# Designing a minibinder against Cmr5

Target, the bacterial CRISPR type III-B/RAMP module-associated protein Cmr5: MPNLDQRRAAFAWERVENAARILGGEEGKQSKAYESYKNLAKAAPALIMNNGLMQTLAFFWSKGNEHDPKKKEKGPDHHDLLRADILAWLHGSDVAVPVPASYQDAMRFLHSEATSEQYRLATEEAMHLLRWIRQFADS

Starting binder, 93 residues: GDDAAEAVRERLREFLFAGDGDITLDDAQAFVEWIKEFVAQDPELHRAFGDDLAERQEILDNVEFDDEEDVLIFFVELATALIRVIQELDRAQ

Folding the sequences together gives this model.
């Protein structure tokens, strides 16, 4: 059975390929939209370290398309995709903290229900995932 | 100490969540100027971070940033470096 870090890497690989497909279409990783995903993934660990997981997720939500009904029709941008990748991983059965997958439910859980230890574990797990996303995004 | 690091985090948040627009090079210059004034008020911090700050000003003056995410990287790396120095100075006291 693959260990947790192997599962993180597998998930990250698939998410990076997904981002290249959605943002880049035929251009894939050569598109400017994909390059924005790559650069956002490079900034995300420092955003988390400086401002915390919740503030980082809130920042991605505010800058993306999903929060605005008019922008949502355009489909997800790189902020939406990276936010969703982080939350999907944290929601998965491989992570010990029960973070919901939707932005609204995840934020409510993190600010109202999570213990200090659960919040710390979710943050550490997000950092572990981002290490792989950054590496695969840049390759 | 903790107050100083939190002040840097609060200022970073103000830029990240300000308005409805992209983060610009003008915003990055404003952050560097804020940091210059912030650091100047503390001789130990000025001594510890002044050379790094000058190098970051040089980056702004000379490096072409292609998009908002490059500017974001500059912001978060600058904030990270300053907070690290603040925390190191606090441990020494």
């Amino acid at each position: 059975m693959p260990n947790l870090d192997q599962r993180r890497a597998a998930f990250a690989w698939e998410r990076v390929e997904n981002a290249a497909r959605i943002l880049g279409g035929e251009e894939g990783k050569q598109s400017k939209a994909y390059e924005s995903y790559k650069n956002l993934a490079k900034a995300a660990p420092a955003l988390i370290m400086n401002n915390g997981l919740m503030q980082t997720l809130a920042f991605f939500w505010s800058k993306g398309n999903e929060h605005d009904p008019k922008k949502k029709e355009k489909g997800p941008d790189h902020h939406d995709l990276l936010r969703a990748d982080i939350l999907a991983w944290l929601h998965g059965s491989d992570v010990a903290v029960p973070v919901p997958a939707s932005y609204q439910d995840a934020m409510r859980f993190l600010h109202s229900e999570a213990t200090s230890e659960q919040y710390r574990l979710a943050t550490e797990e997000a950092m572990h995932l981002l290490r792989w996303i950054r590496q695969f995004a840049d390759s | 100490g903790d107050d100083a690091a939190e002040a840097v985090r609060e200022r970073l948040r103000e830029f990240l969540f300000a308005g409805d627009g992209d983060i610009t090079l003008d915003d990055a210059q404003a952050f560097v100027e804020w940091i210059k004034e912030f650091v100047a008020q503390d001789p130990e911090l000025h001594r510890a971070f002044g050379d790094d700050l000058a190098e970051r000003q040089e980056i702004l003056d000379n490096v072409e940033f292609d998009d908002e995410e490059d500017v974001l990287i500059f912001f978060v790396e600058l904030a990270t470096a300053l907070i690290r120095v603040i925390q190191e100075l606090d441990r020494a006291q």

The site lies on the target's helices. Ala43, Ala46, Leu47, Ala58 and Phe59 form a nonpolar patch, bordered by Asn50, Asn51 and Gln55 and by a second polar group comprising Ser36, Asn39, Lys63, His78 and His79. The starting binder covers the patch with Leu16 and Phe17 from helix 1 and Leu72, Ile73 and Val76 from helix 4.

All structures and outcomes here are computed, and only experiments could confirm them. Each variant is compared with the parent sequence, meaning the best design up to that point, and its replacements are kept only if it ranks better.

1. Helix 1 receives glutamine in place of Arg9, which touches the target's Asn50 and hydrogen-bonds to its backbone, and alanine in place of Leu16, which rests on target Phe59. The variant is predicted to bind far worse. No reliable complex emerges. The shorter side chains may sacrifice both polar reach and nonpolar cover, though their effects cannot be separated.

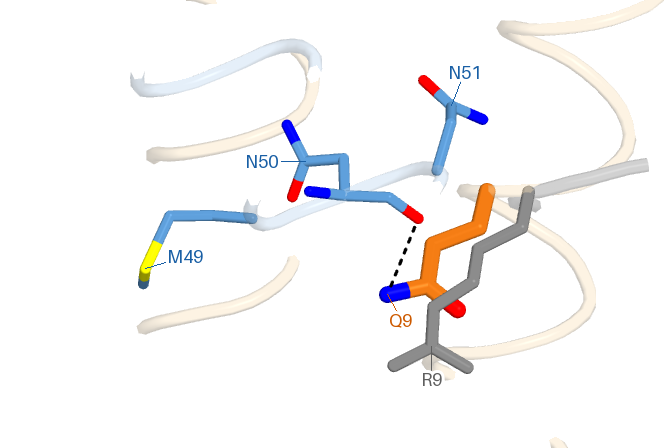
Glutamine in place of Arg9 near target Met49, Asn50 and Asn51, with the old side chain gray, the new one orange and target residues blue. Throughout, dashed lines are the polar contacts of just the one model drawn; the discussion ignores those that don't recur across predictions.

2. Helix 4 takes tyrosine in place of Glu68, which forms a salt bridge with target Lys63, and glutamate in place of Asp70, which hydrogen-bonds to target Asn39. Predicted binding is essentially unchanged. Tyr68 lies against target His79 and hydrogen-bonds to it, while binder Glu69 loses its bond to that histidine and Glu70 only grazes Asn39. Gains and losses plausibly cancel, and the parent sequence stays.

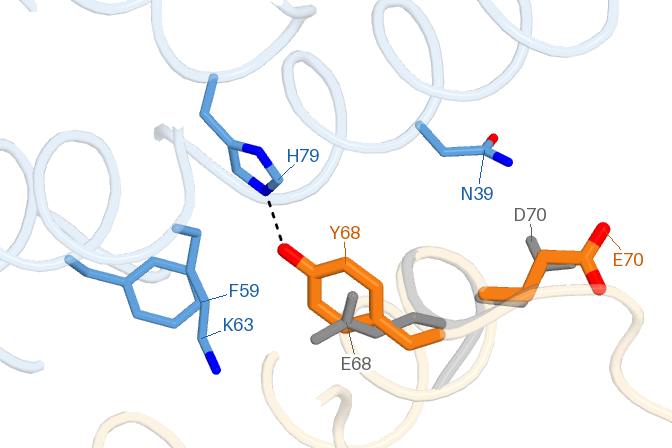
Tyrosine in place of Glu68 and glutamate in place of Asp70, with target Asn39, Phe59, Lys63 and His79.

3. This variant has tyrosine in place of both Arg13 and Phe17 in helix 1. The arginine lies along the target's Asn51 and Gln55, the phenylalanine against Ala58 and Phe59. It ranks worse, and its placement on the target is uncertain. An added hydroxyl may suit the nonpolar patch poorly, or a rigid ring may fit badly at position 13.

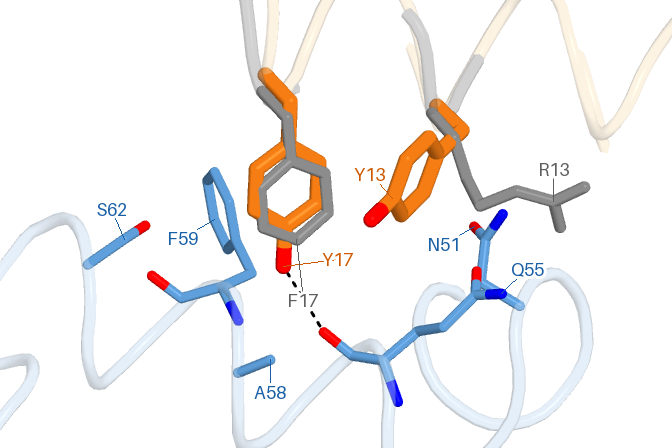
Tyrosine in place of Arg13 and Phe17, beside target Asn51, Gln55, Ala58 and Phe59.

4. At the same contacts, the binder gets leucine in place of both Arg13 and Phe17. The result is a poorer predicted binder, without a dependable bound structure. Leucine may fail to reproduce the broad aromatic surface that Phe17 offers target Phe59, but either replacement could be responsible.

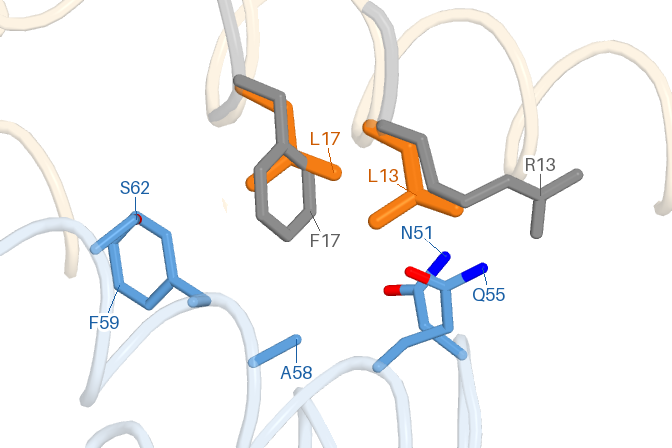
Leucine in place of Arg13 and Phe17, beside target Asn51, Gln55, Ala58 and Phe59.

5. Aspartate goes in place of Ile23, a loop residue that brushes target Phe59 and Lys63, and glutamate in place of Ile83, which just reaches target Asn50 from helix 4. The modelled interaction gets much weaker, and no clear docking remains. Such slight original contacts hardly explain this; the new charges might disturb the binder's own packing.

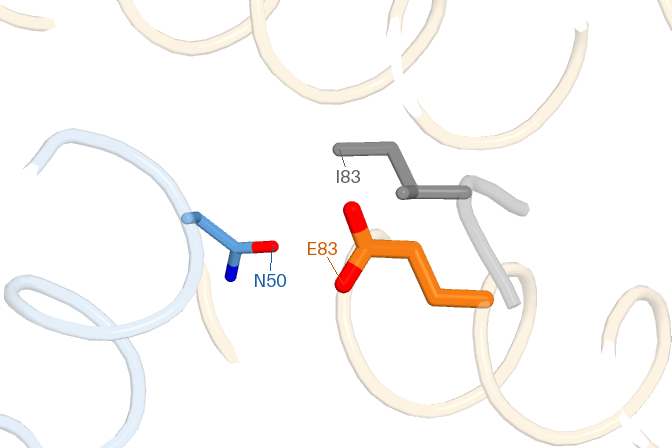
Glutamate in place of Ile83, next to target Asn50.

6. The replacements are glutamine in place of Gly21, whose loop backbone hydrogen-bonds to target Lys63, and isoleucine in place of Glu69. That helix 4 glutamate touches the target's Ser36 and Asn39 and hydrogen-bonds to its His78 and His79. The variant ranks far worse and cannot be positioned reliably. An isoleucine side chain cannot make those bonds, and losing glycine may also restrict the loop.

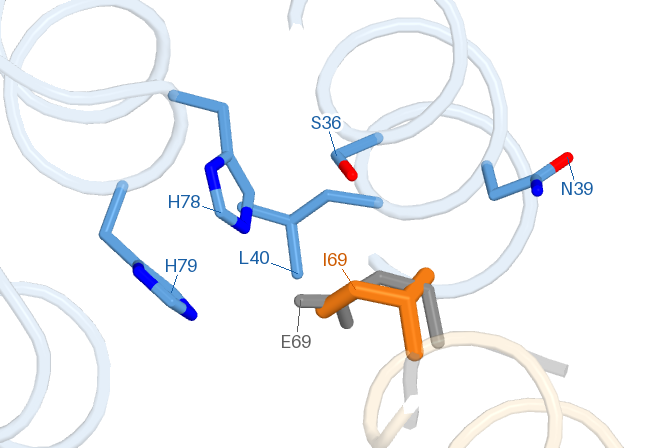
Isoleucine in place of Glu69, among target Ser36, Asn39, His78 and His79.

7. The only change is isoleucine in place of Thr80, a helix 4 residue hydrogen-bonded to target Asn50. This is predicted to diminish binding sharply. The new contacts are uncertain, but since both side chains are beta-branched, the likely cause is the exchange of a hydroxyl for extra hydrocarbon beside a polar amide.

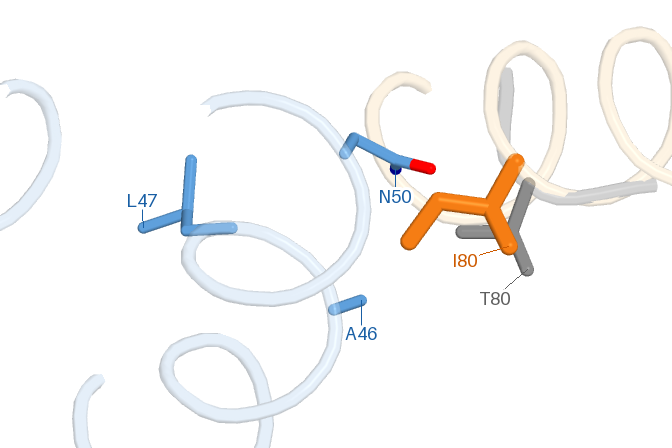
Isoleucine in place of Thr80, overlaid on the parent's pose, with target Ala46, Leu47 and Asn50.

8. Aspartate in place of Glu69 shortens the side chain that reaches target His78 and His79. The variant is predicted to bind worse and yields no trustworthy arrangement of the chains. Because the charge is preserved, the result suggests that reach matters here.

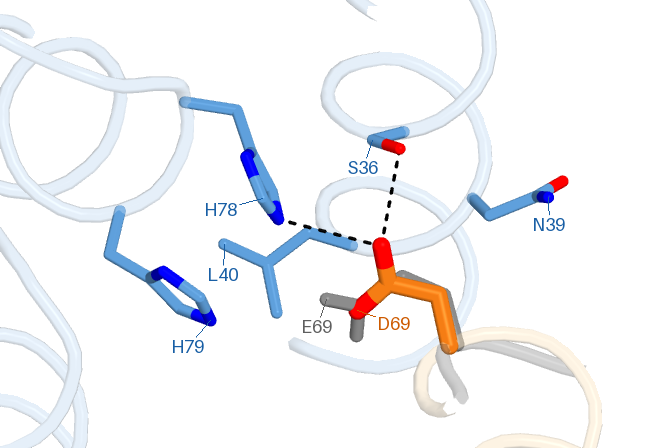
Aspartate in place of Glu69, among target Ser36, Asn39, His78 and His79.

9. The binder carries tyrosine in place of Leu12, which skims target Asn50 and Asn51 from helix 1, and valine in place of Ile23, marginally in contact with target Phe59 and Lys63. It is a much poorer predicted binder, with no settled binding mode. The contacts offer little explanation, although both size changes could upset internal packing.

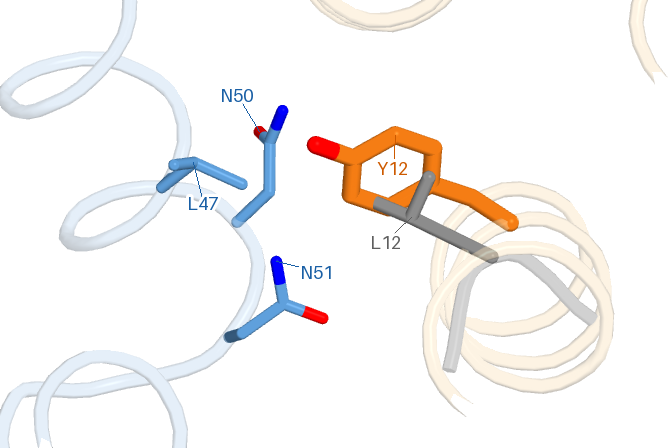
Tyrosine in place of Leu12, near target Leu47, Asn50 and Asn51.

10. Phenylalanine appears in place of both Leu16, which meets target Phe59, and Ala79, a helix 4 residue lightly touching target Asn50. The modelled interaction becomes far weaker. The complex is too uncertain to interpret, but the large rings may crowd the interface or the binder's own helices.

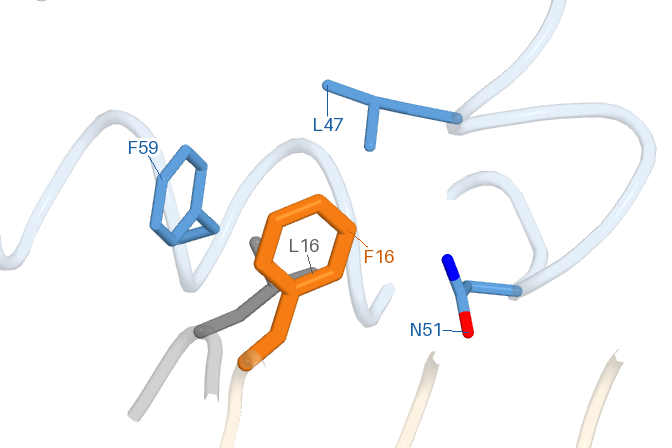
Phenylalanine in place of Leu16, near target Leu47, Asn51 and Phe59.

11. Valine in place of Arg13, which contacts target Asn51 and Gln55, comes with histidine in place of Ile73, which sits against target Asn39, Lys42 and Ala43. The pair ranks worse. Val13 keeps the arginine's partners, whereas His73 loses Asn39, and binder Asp66 ends up near the target's Glu35. Poorer packing and repulsion between these acids may both contribute.

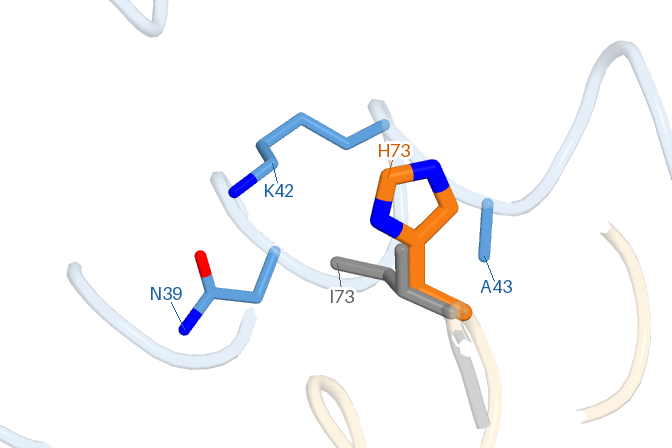
Histidine in place of Ile73, with target Asn39, Lys42 and Ala43.

12. The loop takes leucine in place of Ile23, which makes only glancing contact with target Phe59 and Lys63. This is predicted to boost binding greatly, and the variant becomes the parent sequence. Leu23 has no consistent contact with the target, but binder Asp67 now rests on target Ser36 and hydrogen-bonds to Asn39. The benefit seems indirect: different branching may let the binder settle more favorably onto the site.

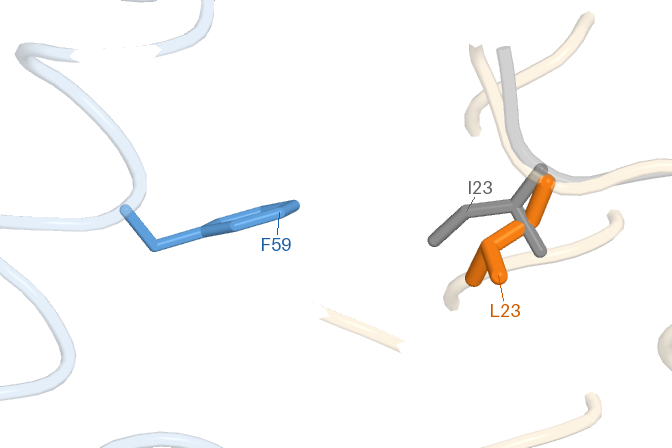
Leucine in place of Ile23, with target Phe59.

13. Helix 4 receives glutamate in place of Asp70, the hydrogen-bond partner of target Asn39, and glutamine in place of Ala79, which scarcely reaches target Asn50. The variant is a better predicted binder, and both replacements are carried forward. Gln79 lies against target Asn50 and hydrogen-bonds to Asn51, and binder Ile83 also closes onto Asn50. Meanwhile Glu70 only brushes Asn39, and binder Arg9, Arg13 and Leu16 lose packing against target Asn50, Asn51 and Leu47, respectively. Glutamine's ability to pair with other amides is a plausible source of the gain, though it is not tested alone.

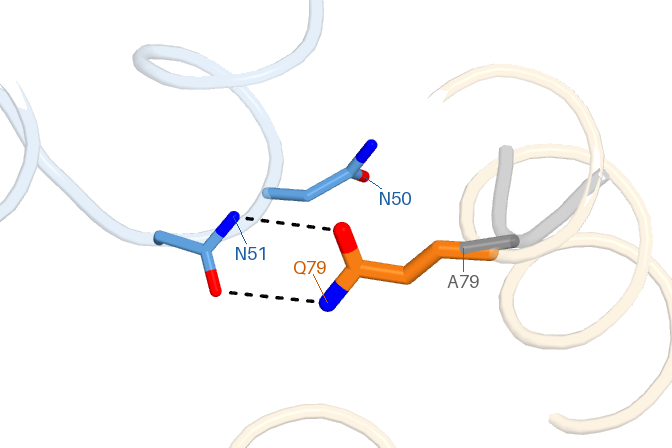
Glutamine in place of Ala79, beside target Asn50 and Asn51.

14. Helix 1 has valine in place of Leu12, which grazes target Asn51, and isoleucine in place of Phe17, which covers target Ala58 and Phe59. The modelled interaction gets weaker. Val12 remains marginal, while Ile17 leaves both partners and just skims target Gln55. Lost aromatic packing is the likeliest explanation, although beta-branched residues also tend to suit helices less well.

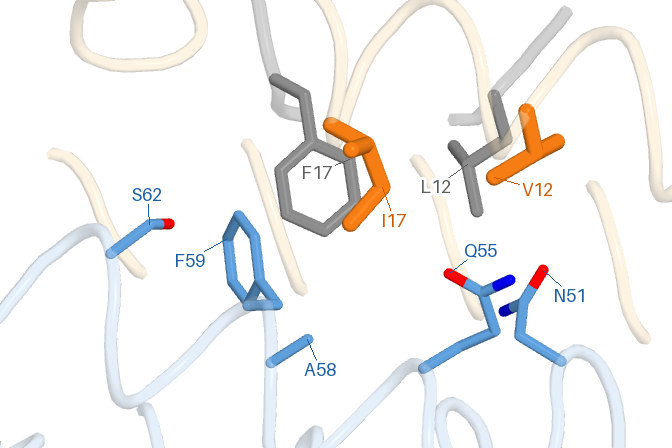
Valine in place of Leu12 and isoleucine in place of Phe17, with target Asn51, Gln55, Ala58 and Phe59.

15. This variant combines histidine in place of Glu69, which bonds to target His78 and His79, with isoleucine in place of Leu72, which nestles among target Ala43, Leu47 and Phe59. It is predicted to bind much worse, and no convincing complex forms. Removing the carboxylate and reshaping a central nonpolar contact could each be costly.

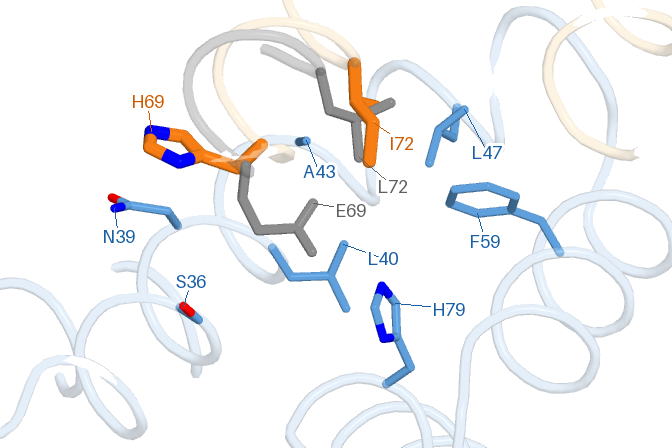
Histidine in place of Glu69 and isoleucine in place of Leu72, with target Ser36, Asn39, Ala43, Leu47, Phe59 and His79.

16. Histidine goes in place of Phe17, against target Ala58 and Phe59, and asparagine in place of Ile73, against target Asn39, Lys42 and Ala43. Together they are predicted to diminish binding. His17 finds no lasting partner, while Asn73 still touches Lys42 and Ala43 and hydrogen-bonds to the backbone of Asn39 and Ala43. These bonds apparently do not repay the lost nonpolar surface.

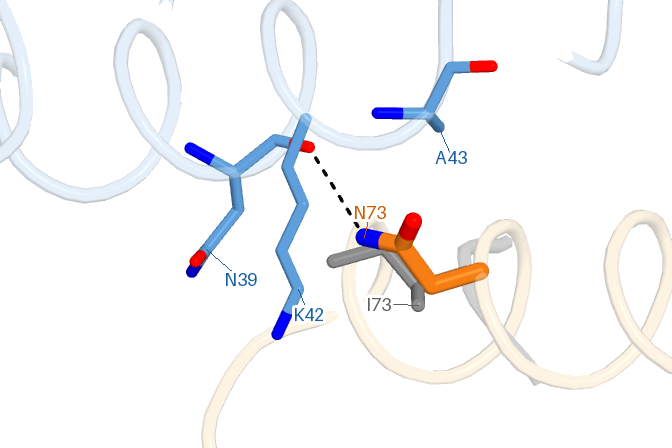
Asparagine in place of Ile73, with target Asn39, Lys42 and Ala43.

17. Proline in place of Leu16 and asparagine in place of Phe17 alter the neighboring helix 1 residues that meet target Phe59. The variant ranks far worse, with its position on the target unresolved. Proline probably distorts the helix, and asparagine offers little to a nonpolar patch.

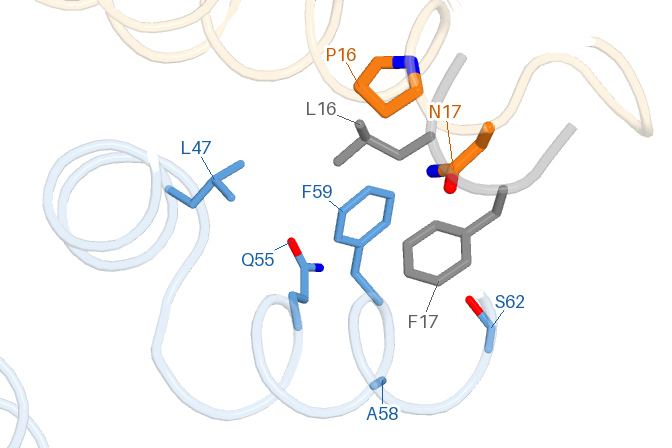
Proline in place of Leu16 and asparagine in place of Phe17, near target Leu47, Ala58 and Phe59.

18. The binder takes leucine in place of both Arg13, now lying against target Gln55, and Ile83, which contacts target Asn50. The modelled interaction gets stronger, and both replacements are kept. Leu13 touches target Asn51 as well as Gln55, Leu83 stays on Asn50, and binder Gln79 adds a hydrogen bond to Asn50. Leucine's shape may seat these helices more snugly, though neither replacement is isolated. Leu13 also occurs in variant 4, so the loss there may reflect the removal of Phe17 or the different parent sequence.

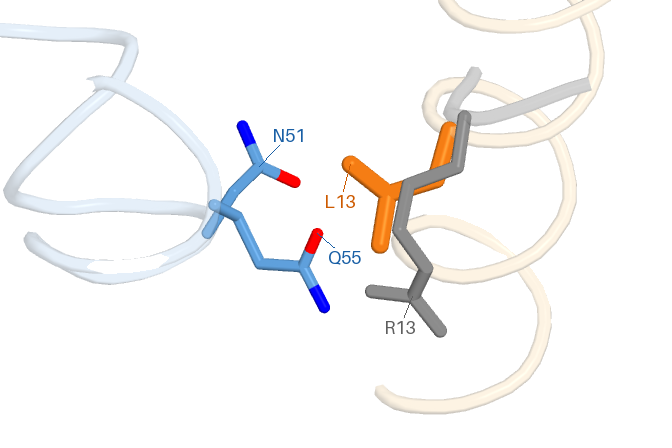
Leucine in place of Arg13, beside target Asn51 and Gln55.

Variant 18 is the best design overall and ranks far better than the start, with a confidently predicted interface. It carries leucine in place of Arg13, Ile23 and Ile83, glutamate in place of Asp70, and glutamine in place of Ala79.

Final sequence: GDDAAEAVRERLLEFLFAGDGDLTLDDAQAFVEWIKEFVAQDPELHRAFGDDLAERQEILDNVEFDDEEEVLIFFVELQTALLRVIQELDRAQ

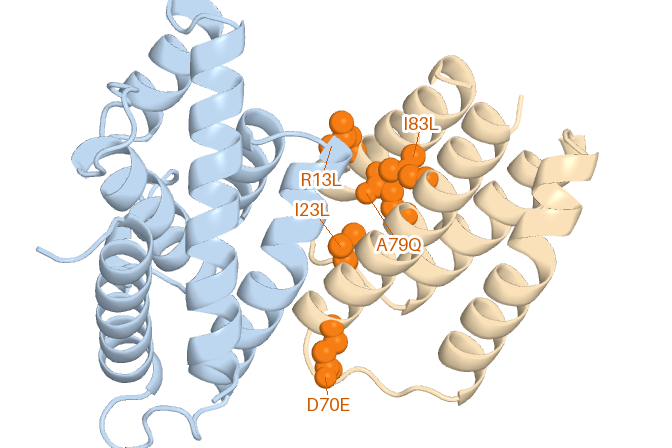
The whole final complex, with the target pale blue, the binder pale orange and side chains that differ from the start as orange spheres.

The predictions favor a binder with a nonpolar center: Leu72, Ile73 and Val76 over the target helix bearing Ala43, Ala46 and Leu47, and Leu16 and Phe17 against target Phe59. Every variant that replaces Leu16, Phe17, Leu72 or Ile73 ranks lower, although each also carries a second change.

Around that center, they favor polar side chains with enough reach. Binder Glu69 bonds to target His78 and His79, while binder Arg9, Gln79 and Thr80 converge on target Asn50, with Gln79 also bonding to Asn51. In the final model, binder Asp22 and Glu68 form salt bridges with target Lys63, and binder Asp67 bonds to target Ser36 and Asn39. Leucine fits at binder positions 13 and 83, and at position 23 it brings a large predicted gain without steady target contact.

The clearest things to avoid, each tested alone, are shortening Glu69 and putting isoleucine in place of Thr80. Paired replacements also argue against acids at binder positions 23 and 83, added rings at 12, 16 and 79, and proline in helix 1.